Q: The target is urease accessory protein UreE: MLHAGSVIRKAQLGPRAFLDTITLDRQSRHRRRLVLKTDSGRELMLDLAEATYLADGDGLLLRDGGIVLVKAAAEDLMEIHAADALALARIAWHLGNRHTPAQIEPGAILIQPDHVLAEMVEGLGAHVHRVKRPFEPEGGAYGGHGPLHSGHHHHHHHSDHDHHHRPSGATRGGDNA

The starting minibinder is: GEALEEAKARAMRNYVMYRARRMAEEGRSPRVIRRALRMVEGAEGMSARERRRVYRRILRMLEAA

Modelled complex:
């Protein structure tokens, strides 16, 4: 079993050969401790000092000095377009009010599929199209409202222990986005 | 309402234009892209519902390309 205790960010990796790759969807990329399977089929124990967001292109540093490259899996998403920038901003505000993880781009917003949210944004005049892309939501980069979401942060429910799961590297205003 | 139908037509037009730009950047289907742009222009005087029908036709055409 491979063992990884730290993450090297993409910007710090430089050119180097990787022992293996690991392809993970967004749900699986914010973890502290988990047994994973690499793309070649090897088991990997991820055991980080704290819950850490794993971005596309980051390296998992193995105990033996080798690197396993993280790749963000393409996932089914809803891509949202609107009449203009103001309309798109209002949609982002409504999604933020619901604590929906969203990727914000010039001219588009991406969220995970949700038929209730699709109806809501279409009711605001948006056009929604299904796409398959890696998901890199806002707020996820801050880590504070990590993997237990599908929009749960301030709904409180189900993550009975929300406060116990928050990473110590607290994000600030990231909760809003 | 009519304002909502207009917003939906504009949103769909923006998606059509986004799609066409992406295809052009990839160097794909220049004749189809030019036709799509002419169809968008030709629809400018139509109602929101008629424009949306044209945009849906364009999207099917771009998908087939």
């Amino acid at each position: 079993m491979l063992h990884a205790g730290s993450v090297i960010r993409k910007a710090q990796l430089g050119p180097r050969a990787f022992l293996d790759t690991i392809t993970l969807d967004r749900q699986s990329r914010h973890r502290r401790r988990l047994v994973l399977k690499t793309d070649s089929g090897r088991e990997l124990m991820l055991d980080l000092a704290e819950a850490t967001y794993l971005a596309d292109g980051d390296g998992l540093l193995l105990r033996d000095g080798g690197i396993v490259l993280v790749k963000a899996a393409a996932e089914d998403l809803m891509e949202i377009h609107a009449a203009d920038a103001l309309a798109l901003a209002r949609i982002a505000w409504h999604l933020g009010n619901r604590h929906t993880p969203a990727q914000i781009e010039p001219g588009a917003i991406l969220i995970q599929p949700d038929h209730v949210l699709a109806e809501m944004v279409e009711g605001l005049g948006a056009h929604v199209h299904r796409v398959k892309r890696p998901f890199e939501p806002e707020g996820g980069a801050y880590g504070g409202h990590g993997p237990l979401h599908s929009g749960h942060h301030h709904h409180h429910h189900h993550s009975d222990h929300d406060h116990h799961h928050r990473p110590s590297g607290a994000t600030r205003g990231g909760d809003n986005a | 309402g009519e304002a909502l139908e207009e917003a939906k037509a504009r949103a769909m037009r923006n998606y059509v234009m986004y799609r066409a730009r992406r295809m052009a950047e990839e160097g794909r289907s220049p004749r189809v892209i030019r036709r799509a742009l002419r169809m968008v222009e030709g629809a400018e005087g139509m109602s929101a519902r008629e424009r949306r029908r044209v945009y849906r036709r364009i999207l099917r055409m771009l998908e087939a390309a």

A: The structures and outcomes here all come from computation, with nothing measured at the bench.

Q: The first mutant is A3E, in the binder's first helix, where the alanine has no lasting contact with the target. What happens?

A: Predicted affinity is essentially unchanged, so the starting design remains the baseline for comparison. The glutamate finds no partner on UreE either, which probably explains why.

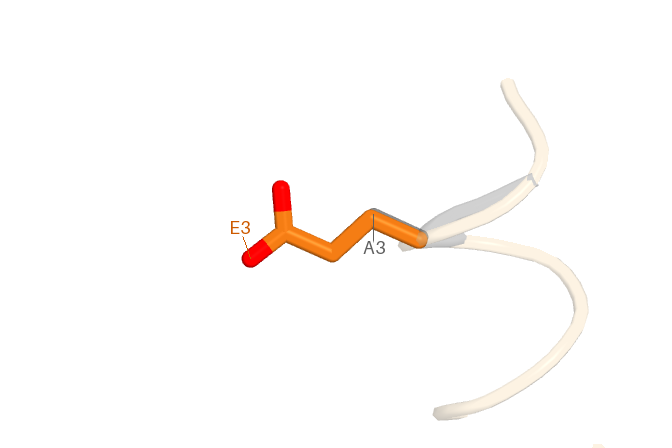
A3E, with the old side chain gray and the new one orange; target residues, blue in these close-ups, are too distant to appear here. The close-ups each come from a single predicted structure, whose polar contacts are dashed; the text goes by what most predictions agree on, which may be fewer bonds.

Q: Binder A11 rests against target A82, A126 and H127. What does A11L do?

A: The swap is computed to be strongly unfavorable and is dropped. The binder no longer has a reliable placement on the target. The likely cause is that leucine needs more room than this close-fitting spot offers.

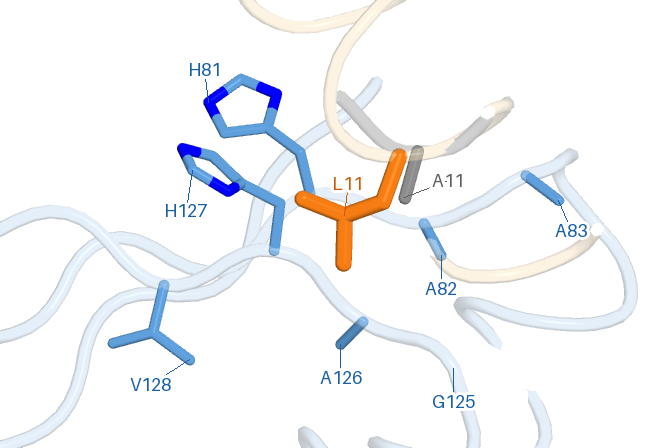
A11L laid onto the baseline's pose, with target A82, A126, H127 and their neighbors.

Q: And A7G, where the binder's alanine only grazes target A83 and G125?

A: Predicted affinity is lower, so alanine stays. The mutant's docking is uncertain. With so little contact to lose, the cost may come from glycine's flexibility, which tends to loosen a helix.

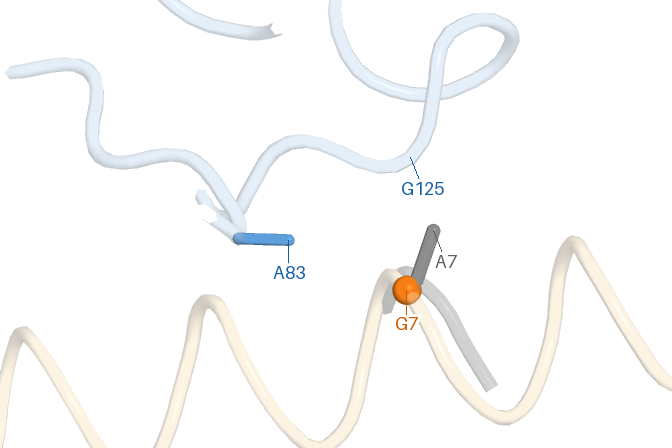
A7G beside target A83 and G125.

Q: Binder Y15 lies against target H81, H127 and H129, and hydrogen-bonds to H129. How does Y15P fare?

A: It has a far lower predicted affinity and is discarded. No trustworthy bound arrangement emerges. Proline removes the aromatic ring and lacks the backbone NH that a helix relies on, so both contact and fold may suffer.

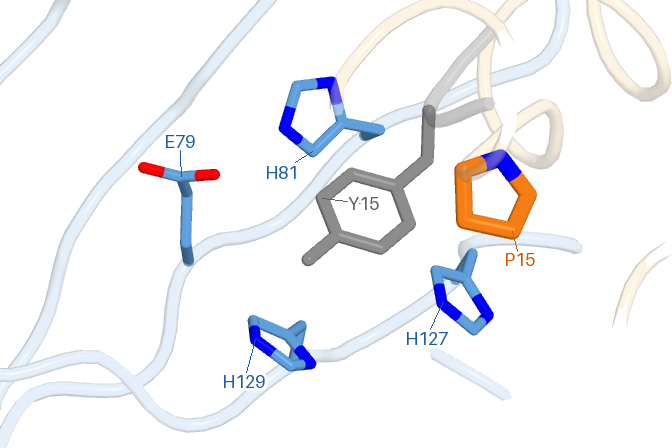
Y15P laid onto the baseline's pose, with target E79, H81, H127 and H129.

Q: What about Y15F together with Y18H? Binder Y15 meets those three histidines, while binder Y18 leans on target E79 and H81.

A: The pair is computed to be favorable and becomes the baseline. F15 keeps all three histidine contacts without the hydrogen bond, suggesting that the hydroxyl is dispensable. H18 still touches target H81 and now hydrogen-bonds to E79. Either swap, or both, could supply the gain.

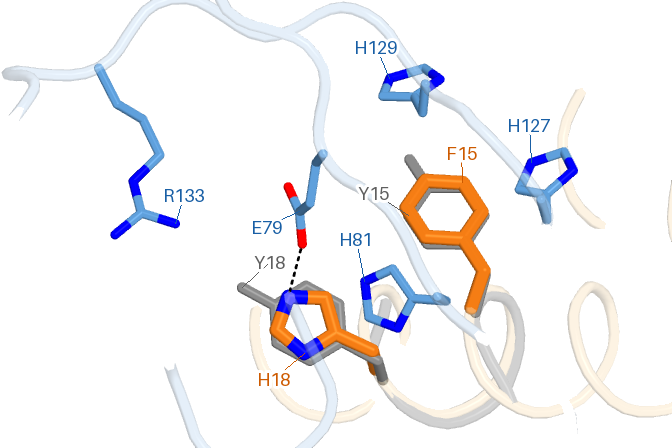
Y15F and Y18H with target E79, H81, H127, H129 and R133.

Q: The next mutant combines F15R and H18Y, replacing the ring against the target's histidines and the hydrogen-bond partner of target E79. What is the result?

A: Predicted affinity is much lower, and neither swap is kept. The complex is too uncertain to assign contacts. Since the starting design accommodates Y18, suspicion falls on arginine, a flexible, charged substitute for a flat ring, although it is not tested alone.

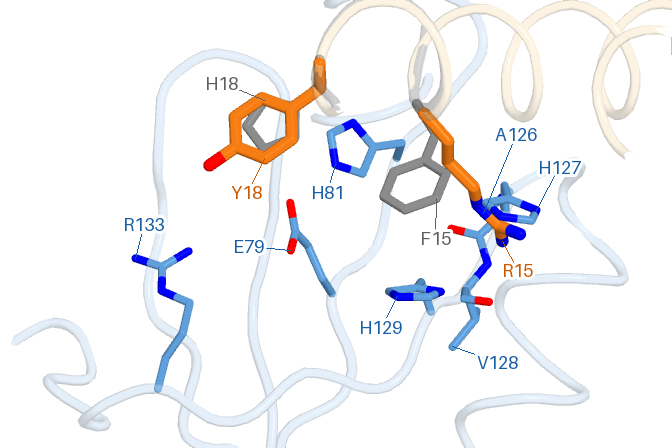
F15R and H18Y laid onto the baseline's pose, near target E79, H81, H127 and H129.

Q: How about A11I, at the binder alanine nestled against target A82, A126 and H127?

A: This is computed to be highly unfavorable, leaving the baseline as it is. As with leucine, the binder finds no convincing position. Isoleucine's branched bulk probably holds the helix away from the target.

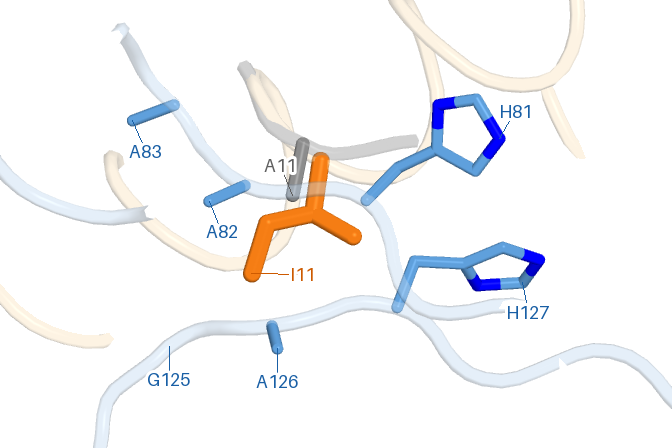
A11I laid onto the baseline's pose, among target residues including A82, A126 and H127.

Q: M46 sits in a binder loop and makes no consistent contact with UreE. Does M46R matter?

A: It is computed to be about neutral and is not adopted. Arginine also fails to engage the target, so its charge presumably has little to act on.

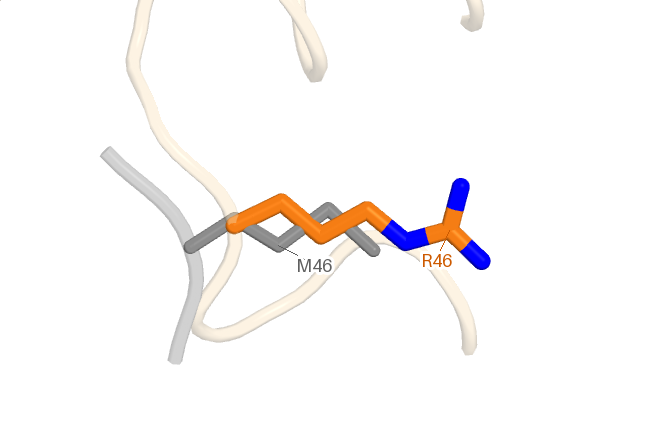
M46R, with no target residue near enough to draw.

Q: Binder H18 hydrogen-bonds to target E79 and touches H81. What comes of H18A?

A: Predicted affinity is higher, making this the new baseline. A18 only brushes target H81, but binder F15 now reaches target E79, and binder E63 gains a hydrogen bond to target H129. A smaller side chain may let the binder settle into a fit worth more than the lost bond.

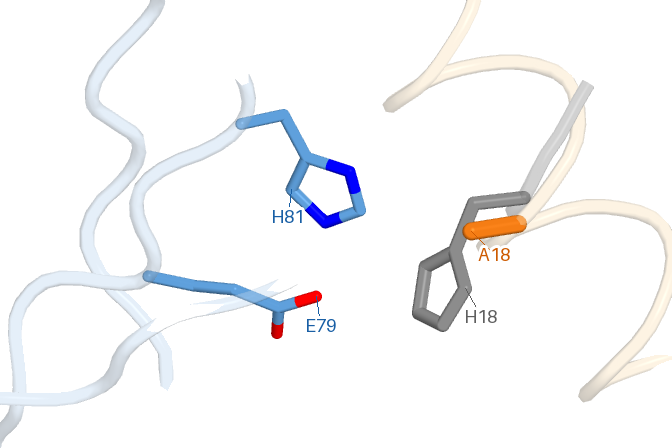
H18A with target E79 and H81.

Q: Binder N14 hydrogen-bonds to the backbone of target A82 and A83. What does N14V bring?

A: A steep fall in predicted affinity, so asparagine is retained. The mutant cannot be placed with confidence. Valine's side chain cannot form hydrogen bonds, so the swap likely removes an anchor on this target loop; valine also suits helices rather poorly.

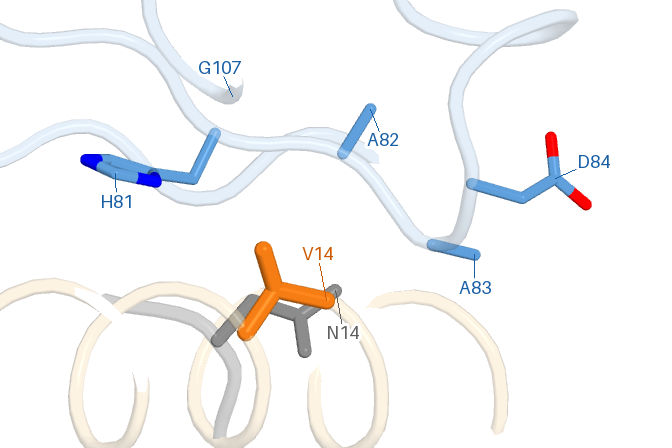
N14V with target H81, A82, A83, D84 and G107.

Q: In the binder's third helix, L59 makes glancing contact with target H127 and H129. What about L59I?

A: The swap is computed to be favorable and joins the baseline. Isoleucine skims the same histidines just as lightly, so the contacts do not explain the gain.

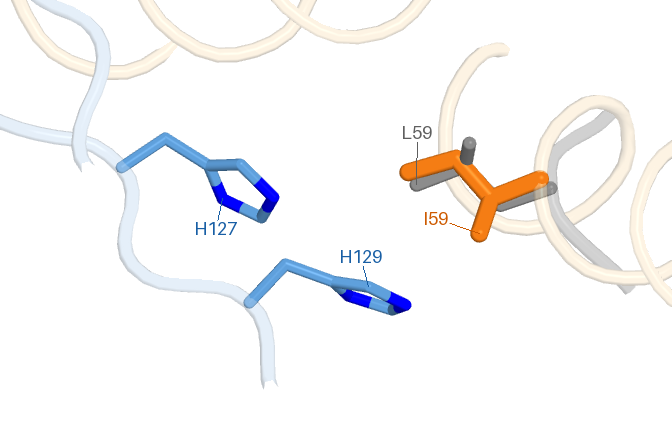
L59I beside target H127 and H129.

Q: Binder R10 touches target A83, and binder F15 lies against target E79, H81, H127 and H129. How do R10K and F15H do together?

A: Predicted affinity is far lower, and both are set aside. K10 still meets target A83. H15 keeps the three histidines and hydrogen-bonds to H127, but loses E79. A smaller, more polar ring may cover this patch less well despite the extra bond, though the lysine could share the blame.

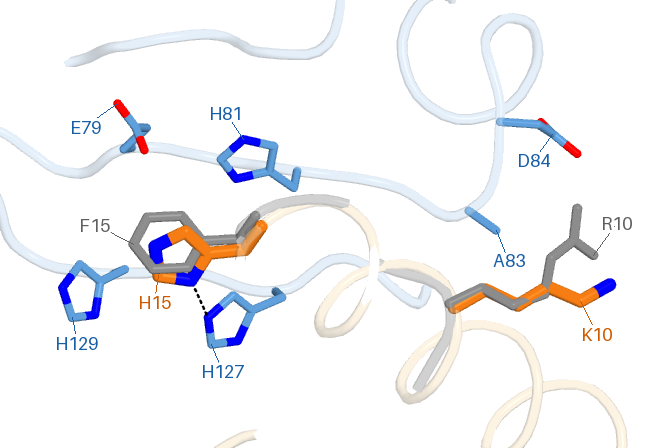
R10K and F15H with target E79, H81, A83, D84, H127 and H129.

Q: And A11G with S29A? Binder A11 fits against target A82, A126 and H127, while S29, in a binder loop, has no regular target partner.

A: The combination is computed to be very unfavorable, so the baseline holds. G11 makes only faint contact with target H81, A82, A83 and H127, and A29 stays unengaged. Binder K8 gains a hydrogen bond from its backbone to that of target G125. Glycine is the likelier culprit, since losing the methyl could leave a gap and soften the helix, but the two swaps are not separated.

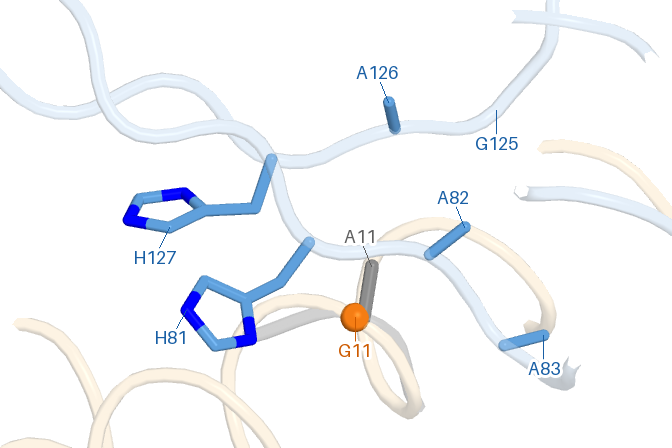
A11G with target H81, A82, A83, G125, A126 and H127.

Q: A24, in the binder's first helix, has no stable contact with the target. What does A24S change?

A: Predicted affinity stays about level, and the swap is left out. Serine picks up no contact, consistent with a position outside the interface.

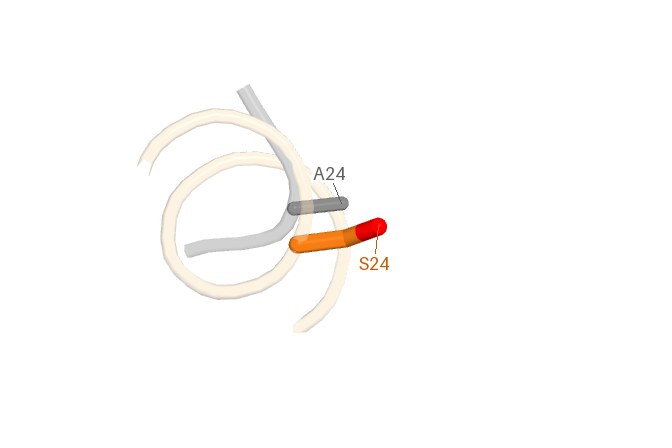
A24S, with no target residue within drawing distance.

Q: Binder E63, in the third helix, hydrogen-bonds to target H129. What happens with E63D?

A: The computed effect is negligible, so the baseline keeps glutamate. Aspartate bonds to the same histidine, suggesting that either length of acidic side chain can reach it.

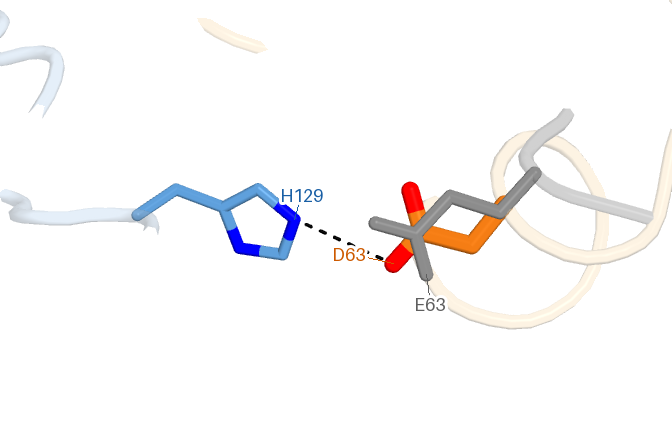
E63D with target H129.

Q: R52, in that same binder helix, makes no persistent target contact. How does R52K compare?

A: It is much the same in predicted affinity and is not carried forward. Lysine preserves the positive charge and likewise stays off the target, so probably little changes at the interface.

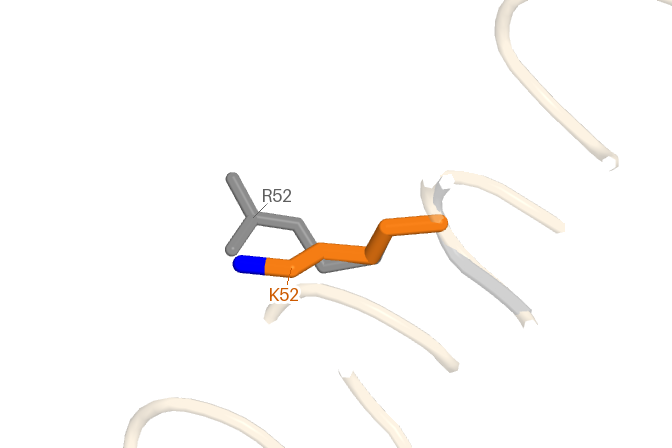
R52K, with no target residue close enough to show.

Q: Which design comes out best overall?

A: The one carrying Y15F, Y18A and L59I, whose predicted affinity is far higher than the starting design's: GEALEEAKARAMRNFVMARARRMAEEGRSPRVIRRALRMVEGAEGMSARERRRVYRRIIRMLEAA

Its interface is modelled with confidence. It includes a salt bridge from binder R22 to target E79, although R22 also lies near the like charge of target R133.

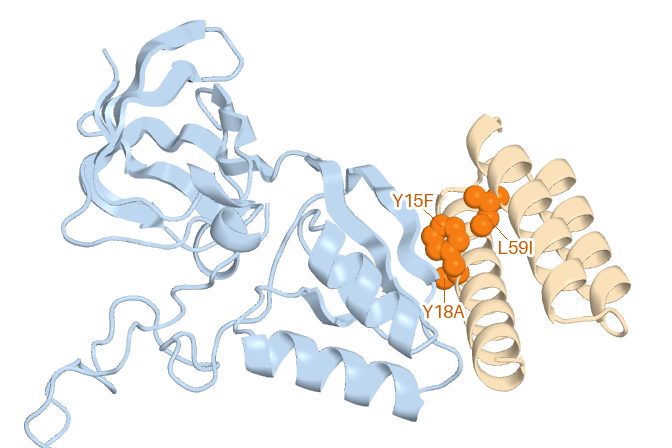
The final complex, with the target pale blue, the binder pale orange and side chains that differ from the start as orange spheres.

Q: So what does this target want from a binder?

A: The predictions favor a helix lying close against the target strands bearing E79, H81, H127 and H129, and their adjoining loops. Three binder positions appear central: alanine at 11 for a snug fit, asparagine at 14 to bond with the backbone of target A82 and A83, and phenylalanine at 15 across the histidines, where tyrosine also fits. Binder K8, R10 and M12 add flanking contacts.

Around that core, the predictions prefer alanine to histidine at 18 and isoleucine to leucine at 59, and accept either acidic residue at 63. They argue against bulk at 11, valine at 14, proline at 15 and glycine at 7. Glycine at 11 and arginine or histidine at 15 also look best avoided, though that evidence comes from paired swaps. The single swaps away from the interface make little predicted difference.